Side-chain changes in a minibinder against YoqH

The target is protein YoqH from Bacillales: MKQLVLSLLLFGSVIFSPMQTKAASSVTVPCSLILKPVDSGYPNAMGAALVYKVKLTPSFPRTSISIHALHLPKPSSFGDYDRFEGFAFIPNVISWRFPLYPTPETDGPTWAGRLDSITAELENVQIQVRLSNVKTGKLGPVILANSINYCK

The minibinder starts from this sequence: PTQEEILLALYRKYTEIFKEEGKDPTMVESVYNPMLEMLKMTNDEKVKRKIVKTFEFMMKFLLQ

Co-folded model of the target and the binder:
């Protein structure tokens, strides 16, 4: 009974915040969405976010967001920026940022990274790829964006 | 072969690899679907080849 309470807590607490699966009732994981350029000036820029469960603890699985972005403009063309970051947020509630890393190609690398520790409900999360600076930590302009509500 | 055909072949390949490794093969589909949608968004063959390479990069990353 109490051992399966983890299963009952998972089902019962799916309507509670500890399981996060009820928070994902608008989003069935694993799922993905396309990150689209925010400006017509980046016509070939595109990305994908993959949303999936990871098991960081036995009782409370976490949600991961993985981002892969391609044909991003050079960071330095936007001022004092040298990399891209993933940025996920629920407006006026919470935000997460994580670095993206370039693949080893010197011309047109793919930028990739992931955040493994989301415990919050995923409804209405906005996902972005933004410029940043590794030394100053300054977040810059948004290049790609979409809402997690299109994750399918 | 077209890039769409190459992507489909890679999707089938990695679905079997994920099964053999005891990993969730629906993760392969979740990466395949947006890559296929991206292929339909462009007529540039260089961009298409990059999309297909990105798919395989993502698969290898997830298998580590």
């Amino acid at each position: 009974m109490k051992q399966l309470v983890l299963s009952l807590l998972l089902f019962g607490s799916v309507i509670f915040s500890p399981m996060q699966t009820k928070a994902a009732s608008s989003v069935t994981v694993p799922c993905s969405l396309i990150l689209k350029p925010v400006d017509s000036g980046y016509p070939n820029a595109m990305g994908a976010a993959l949303v999936y469960k990871v098991k960081l603890t036995p009782s409370f699985p976490r949600t991961s967001i993985s981002i892969h972005a391609l044909h991003l403009p050079k960071p330095s063309s936007f001022g004092d920026y040298d990399r891209f970051e993933g940025f996920a947020f629920i407006p006026n509630v919470i935000s997460w940022r994580f670095p993206l890393y370039p693949t080893p190609e010197t011309d047109g690398p793919t930028w990739a990274g992931r955040l493994d520790s989301i415990t919050a409900e995923l409804e209405n999360v906005q996902i972005q790829v933004r410029l940043s600076n590794v030394k100053t930590g300054k977040l810059g302009p948004v290049i790609l964006a979409n809402s997690i509500n299109y994750c399918k | 072969p077209t890039q769409e055909e190459i992507l489909l072949a890679l999707y089938r390949k990695y679905t079997e690899i994920f099964k053999e490794e005891g990993k969730d093969p629906t993760m392969v589909e979740s990466v395949y679907n947006p890559m296929l949608e991206m292929l339909k968004m462009t007529n540039d063959e260089k961009v298409k080849r990059k999309i297909v390479k990105t798919f395989e990069f993502m698969m290898k990353f997830l298998l580590q």

Every structure and every shift in binding here is a computer prediction, not a measurement.

We begin with E37F+F57I. In the parent sequence, meaning the best design so far, E37 on binder helix 2 rests against target I34, and F57 on helix 3 against target T103. The pair is computed to be unfavorable, and the variant has no reliable placement on the target. Losing a charge and an aromatic contact together, we cannot say which matters. We keep neither change.

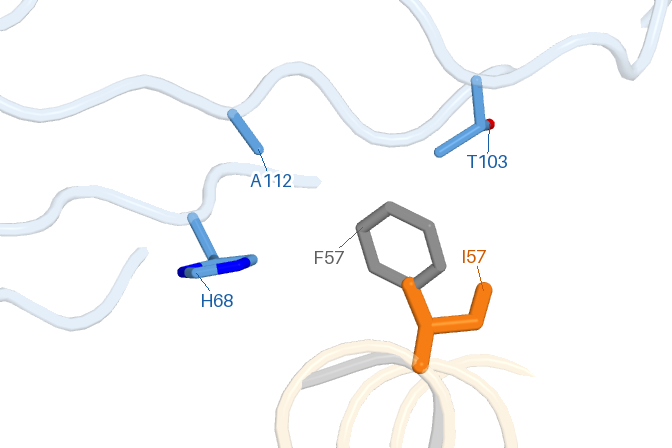
F57I near target H68, T103 and A112, with the variant overlaid on the parent's pose, the old side chain gray, the new one orange and target residues blue. Here and below, any dashes link polar atoms that lie close in one sampled model; some don't hold up in repeat predictions, and the text doesn't count them.

Next is I51T, on helix 3, where the isoleucine touches target M46. Predicted affinity falls, again without a trustworthy bound structure. Threonine is smaller and more polar, so it probably makes a poorer partner for the greasy methionine. I51 stays.

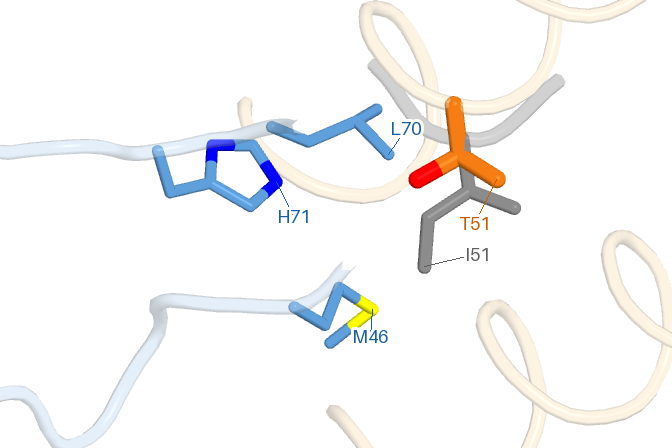
I51T beside target M46, L70 and H71.

Now consider T26M+V31Y, both on helix 2. Binder T26 only grazes target P30, while V31 lies against target L50. The combination is predicted to be neutral. The methionine now leans on target P30, and the tyrosine reaches target A48, L50 and H68, hydrogen bonding to the histidine. Meanwhile, binder I51 loses target M46 and binder T54 loses target L70, so gains on one helix may be canceled on the other. The parent sequence stands.

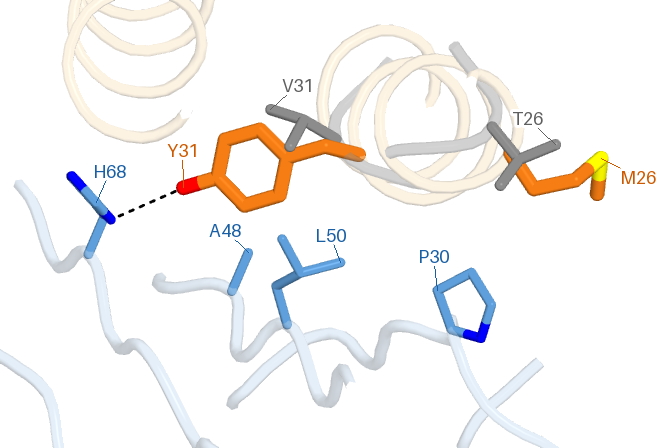
V31Y and T26M with target P30, A48, L50 and H68.

V47W+F57N takes us back to helix 3, where the valine contacts target H71 and the phenylalanine target T103. Predicted affinity hardly moves, and we leave the pair behind. The tryptophan spans target N44 and H71, although binder K50 loses touch with that histidine. The asparagine merely brushes target H68 and E105. Either both positions are tolerant, or a gain offsets a loss.

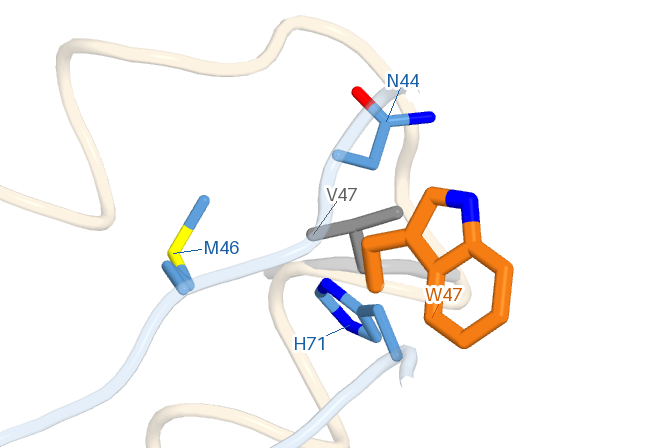
V47W among target N44, M46 and H71.

What about V47Q+T54V? Along with the valine next to target H71, this replaces a threonine that touches target L70 and hydrogen bonds to target T110. The variant underperforms in silico and is dropped. Its position on the target is uncertain, leaving us only chemistry to go on: valine lacks the hydroxyl for that bond, and glutamine puts a polar group where a nonpolar one sat. Either could be costly.

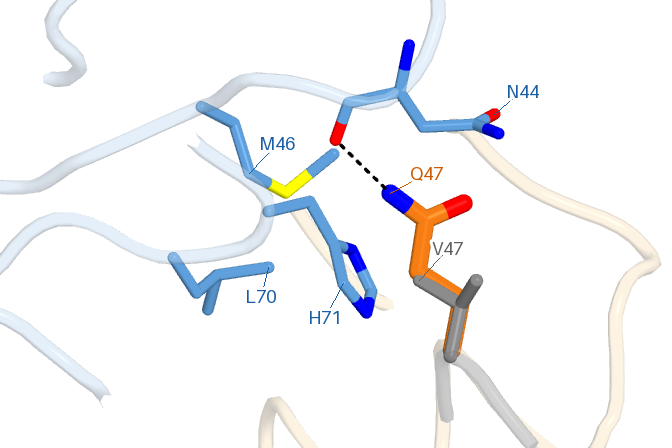
V47Q with target N44, M46, L70 and H71.

In E37I+I51L, we change the binder's contacts with target I34 and M46, respectively. This variant is predicted to bind worse, and it yields no dependable complex. Leucine preserves hydrophobicity but moves the branch point, so shape might matter at binder position 51, though losing the glutamate could equally be responsible. We stay with the starting sequence.

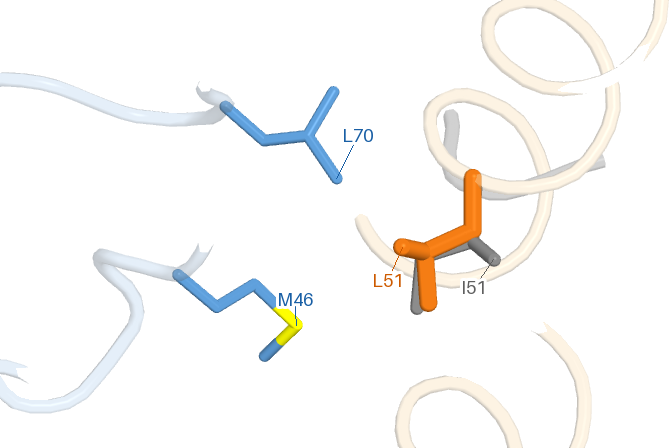
I51L next to target M46 and L70.

The next change is P34A. This proline sits within binder helix 2, against target S32 and I34. Predicted affinity rises sharply, and the variant becomes the parent sequence. The alanine itself makes only glancing contact with those residues. But look one turn away: binder S30 lets go of target P30 and rearranges its hydrogen bonds, now reaching the side chain and backbone of target S32 and the backbone of target K152. Proline cannot donate a helical backbone hydrogen bond, so alanine plausibly lets the helix form and seat more comfortably.

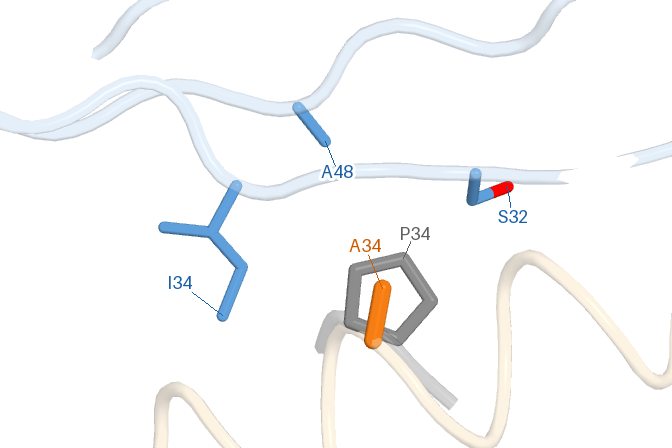
P34A facing target S32, I34 and A48.

On that background, S30A replaces the serine making those bonds, which also touches target C31. The change is predicted to be neutral and is not carried forward. Alanine retains the contact with target C31 and bonds to target S32 through its own backbone, while a salt bridge between binder K53 and target D107 disappears. The serine hydroxyl seems dispensable, which argues against its bonds explaining the effect of P34A.

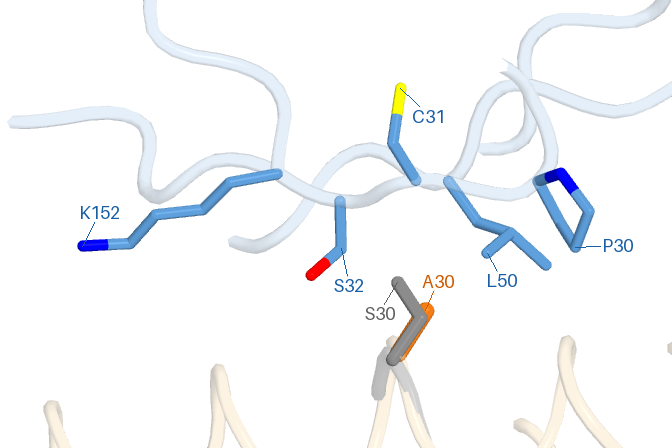
S30A with target P30, C31, S32, L50 and K152.

I51Y+M58V alters two hydrophobic residues on helix 3: I51, against target M46, and M58, against target A48 and H68. Together they are computed to be unfavorable. The tyrosine contacts target L70 instead of M46, and the valine keeps only target H68. On helix 2, binder M38 loses target G47 and A48, and binder M41 shifts from target I34 to M46. Growing one side chain while shortening another apparently disturbs the shared packing, though we cannot divide the blame. Both original residues stay.

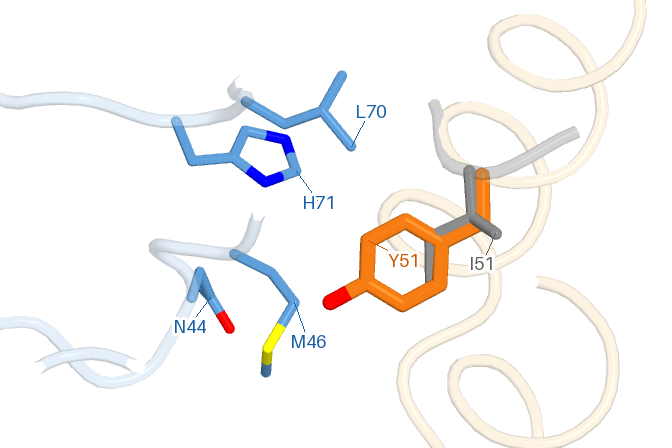
I51Y near target N44, M46, L70 and H71.

Toward the end of helix 3, L62K replaces a leucine lying against target L50 and Y52. Predicted affinity falls steeply. Lysine still reaches both, but brings its positive charge close to target R114. Binder S30 also loses target C31 and K152, and binder M38 loses target A48. Repulsion, plus the cost of putting a charge on a hydrophobic patch, is the likely explanation. We keep leucine.

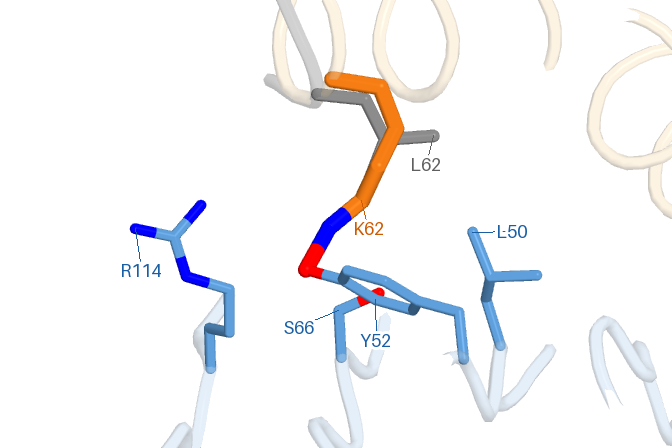
L62K with target L50, Y52, S66 and R114.

Now take K50H. This binder lysine lies along target L70 and H71, forms salt bridges with target E105 and D107, and hydrogen bonds to the backbone of target G108. The change is predicted to be deleterious. Histidine preserves the packing and finds hydrogen bonds to target H71 and T110, but the salt bridges are gone, as is the one from binder K53 to target D107. This acidic loop seems to prefer a long, positively charged partner, and lysine remains.

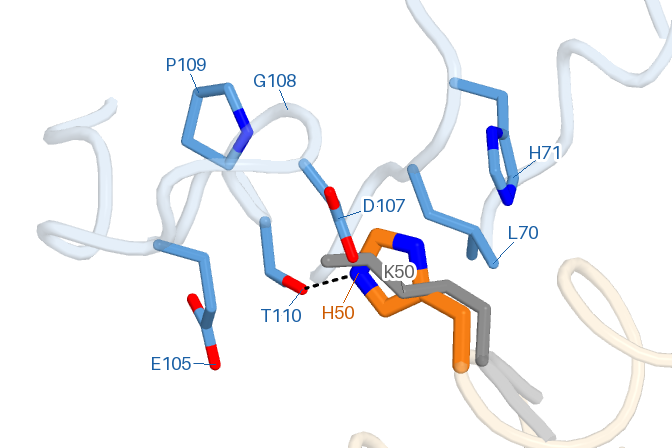
K50H beside target L70, H71 and loop residues including E105, D107 and T110.

S30A+F57H pairs the replacement of the serine by target C31, S32 and K152 with a change to the phenylalanine, which now rests on target E105. Predicted affinity stays about level. The alanine behaves as before, while the histidine touches target T103 and E105 and hydrogen bonds to the glutamate. That bond may do little more than replace one to water. The parent sequence is unchanged.

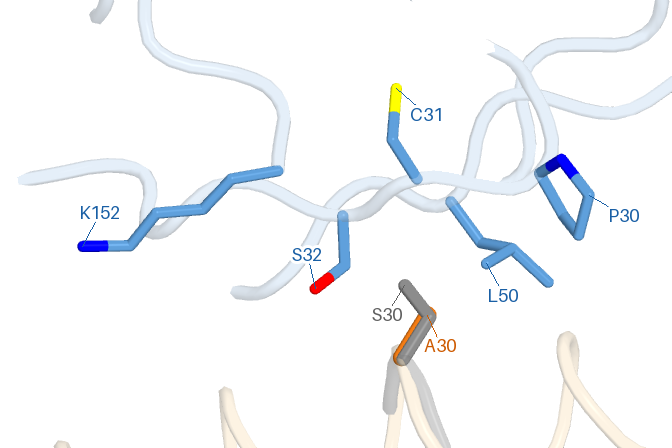
S30A, from S30A+F57H, near target P30, C31, S32 and K152.

With M27I+S30Q, we change the same serine and a methionine that contacts target P30 and Y52. The variant underperforms the parent sequence in silico and is set aside. Isoleucine keeps both of the methionine's partners, and glutamine touches target P30 and C31, with its backbone bonded to target S32. The bridge from binder K53 to target D107 is lost, but that also happens with S30A alone, so the contacts do not really explain this result.

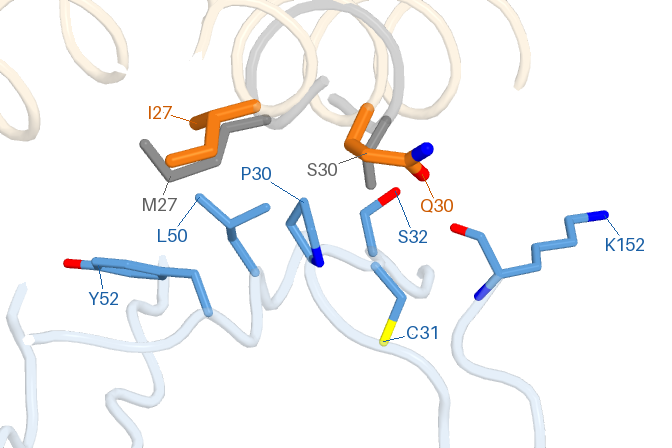
S30Q and M27I with target P30, C31, S32 and Y52.

M27E+S30A revisits those positions, the methionine by target P30 and Y52 and the serine by target C31, S32 and K152. This pair is predicted to be neutral, and we do not adopt it. Glutamate maintains the methionine's contacts, and alanine again holds target C31 and S32. Elsewhere, binder F61 gains target S66, and binder K53 loses its bridge. Perhaps an unbranched stem suits binder position 27, even with a charged tip.

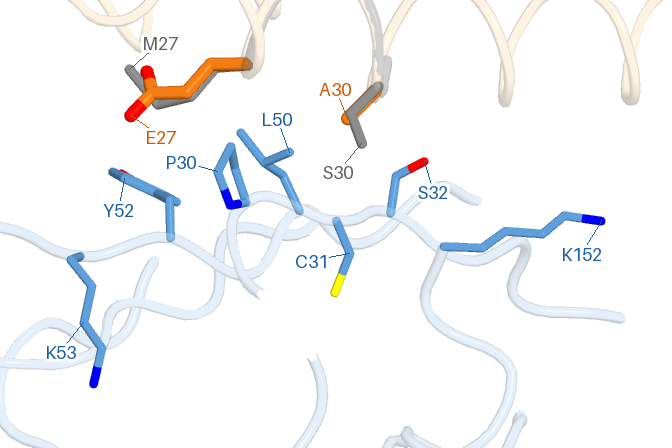
S30A and M27E near target P30, C31, S32 and Y52.

S30H puts a ring in place of the serine that bonds to target S32 and K152. Predicted binding is essentially unchanged, so serine stays. Histidine contacts target P30 and C31 and bonds to the backbones of target P30 and K152, and binder E37 gains a salt bridge to that lysine. The site seems to accommodate quite different side chains without rewarding the added contacts.

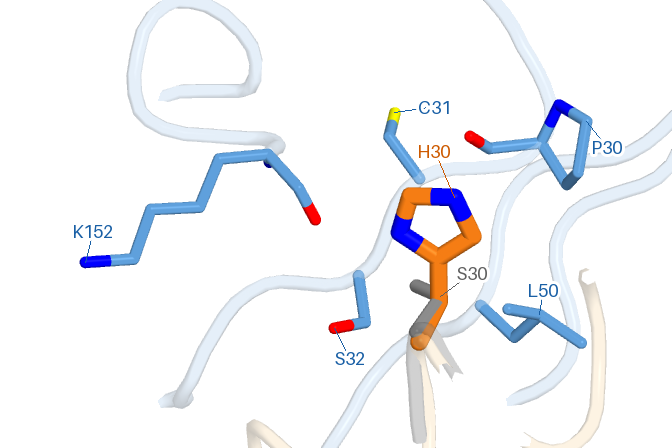
S30H among target P30, C31, S32, L50 and K152.

Farther along helix 2 comes M38V. The methionine lies across target I34, M46, G47 and A48. The variant is predicted to bind far worse and is discarded. Valine reaches only target I34 and M46, and binder S30 and M41 lose contacts too, despite new hydrogen bonds from binder V31 and K50. The small target residues G47 and A48 probably leave a space that a short, branched side chain cannot fill.

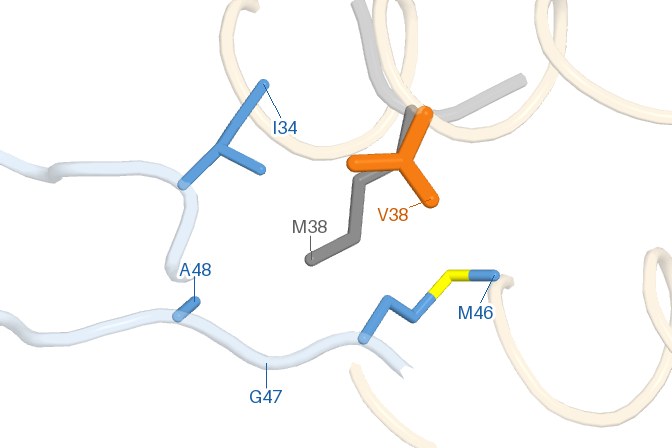
M38V facing target I34, M46, G47 and A48.

M38H offers that same target patch an aromatic side chain in place of methionine. It is computed to be strongly unfavorable, with no credible bound arrangement to inspect. Histidine is larger than valine, but rigid and polar. Together, the two variants suggest a need for reach, flexibility and hydrophobicity, and we retain methionine.

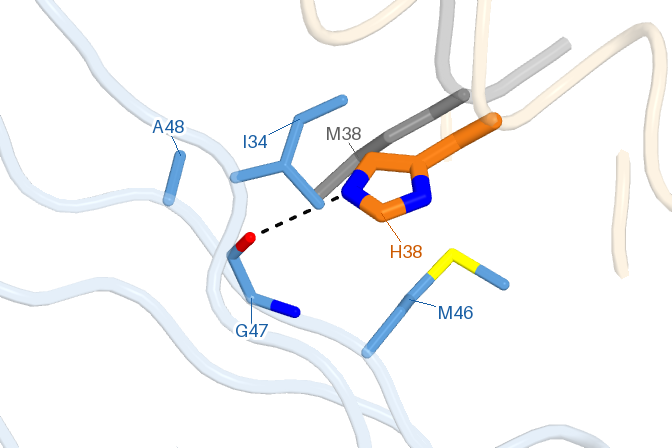
M38H with target I34, M46, G47 and A48.

T26R+K53R places an arginine on each of helices 2 and 3. Binder T26 scarcely meets target P30, while binder K53 lies against target E105 and forms a salt bridge with target D107. The pair is predicted to be beneficial, and we carry both forward. Binder R26 settles against target P30, and R53 forms salt bridges with both target E105 and D107. Arginine's broad charged group may suit the neighboring carboxylates, but neither change is tested alone, so we cannot assign the credit.

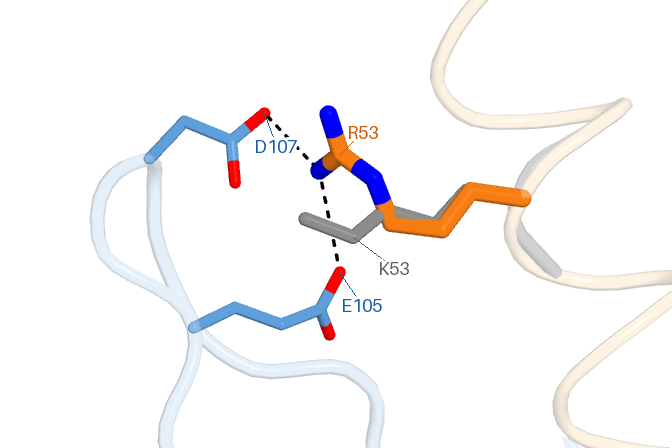
K53R beside target E105 and D107.

The best design overall is therefore T26R+P34A+K53R, predicted to bind far better than the start, with a confidently modelled interface. Its sequence is: PTQEEILLALYRKYTEIFKEEGKDPRMVESVYNAMLEMLKMTNDEKVKRKIVRTFEFMMKFLLQ

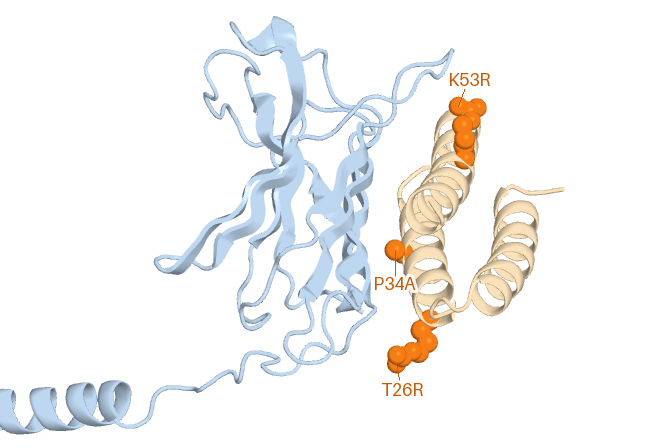
The whole final complex, with the target pale blue, the binder pale orange and the side chains changed by T26R+P34A+K53R as orange spheres.

So what does YoqH want from a binder? The predictions favor a helix 2 with alanine rather than proline at position 34, and well-fitted hydrophobic side chains across the target's strands. That means a long, flexible M38 over target I34, M46, G47 and A48, a nonpolar L62 on target L50 and Y52, and I51 against target M46. Binder M58 and F61 extend this surface around target H68, although their separate contributions are untested.

At the target's acidic loop, the predictions favor long, positive side chains: K50 reaching target E105 and D107, and R53 alongside it, at least when paired with R26. Binder position 30 is more forgiving, and added contacts there bring no predicted gain. What they advise against is a short or polar residue at binder position 38, a small polar one at 51, losing the charge at 50, and placing a positive charge at 62, next to target R114.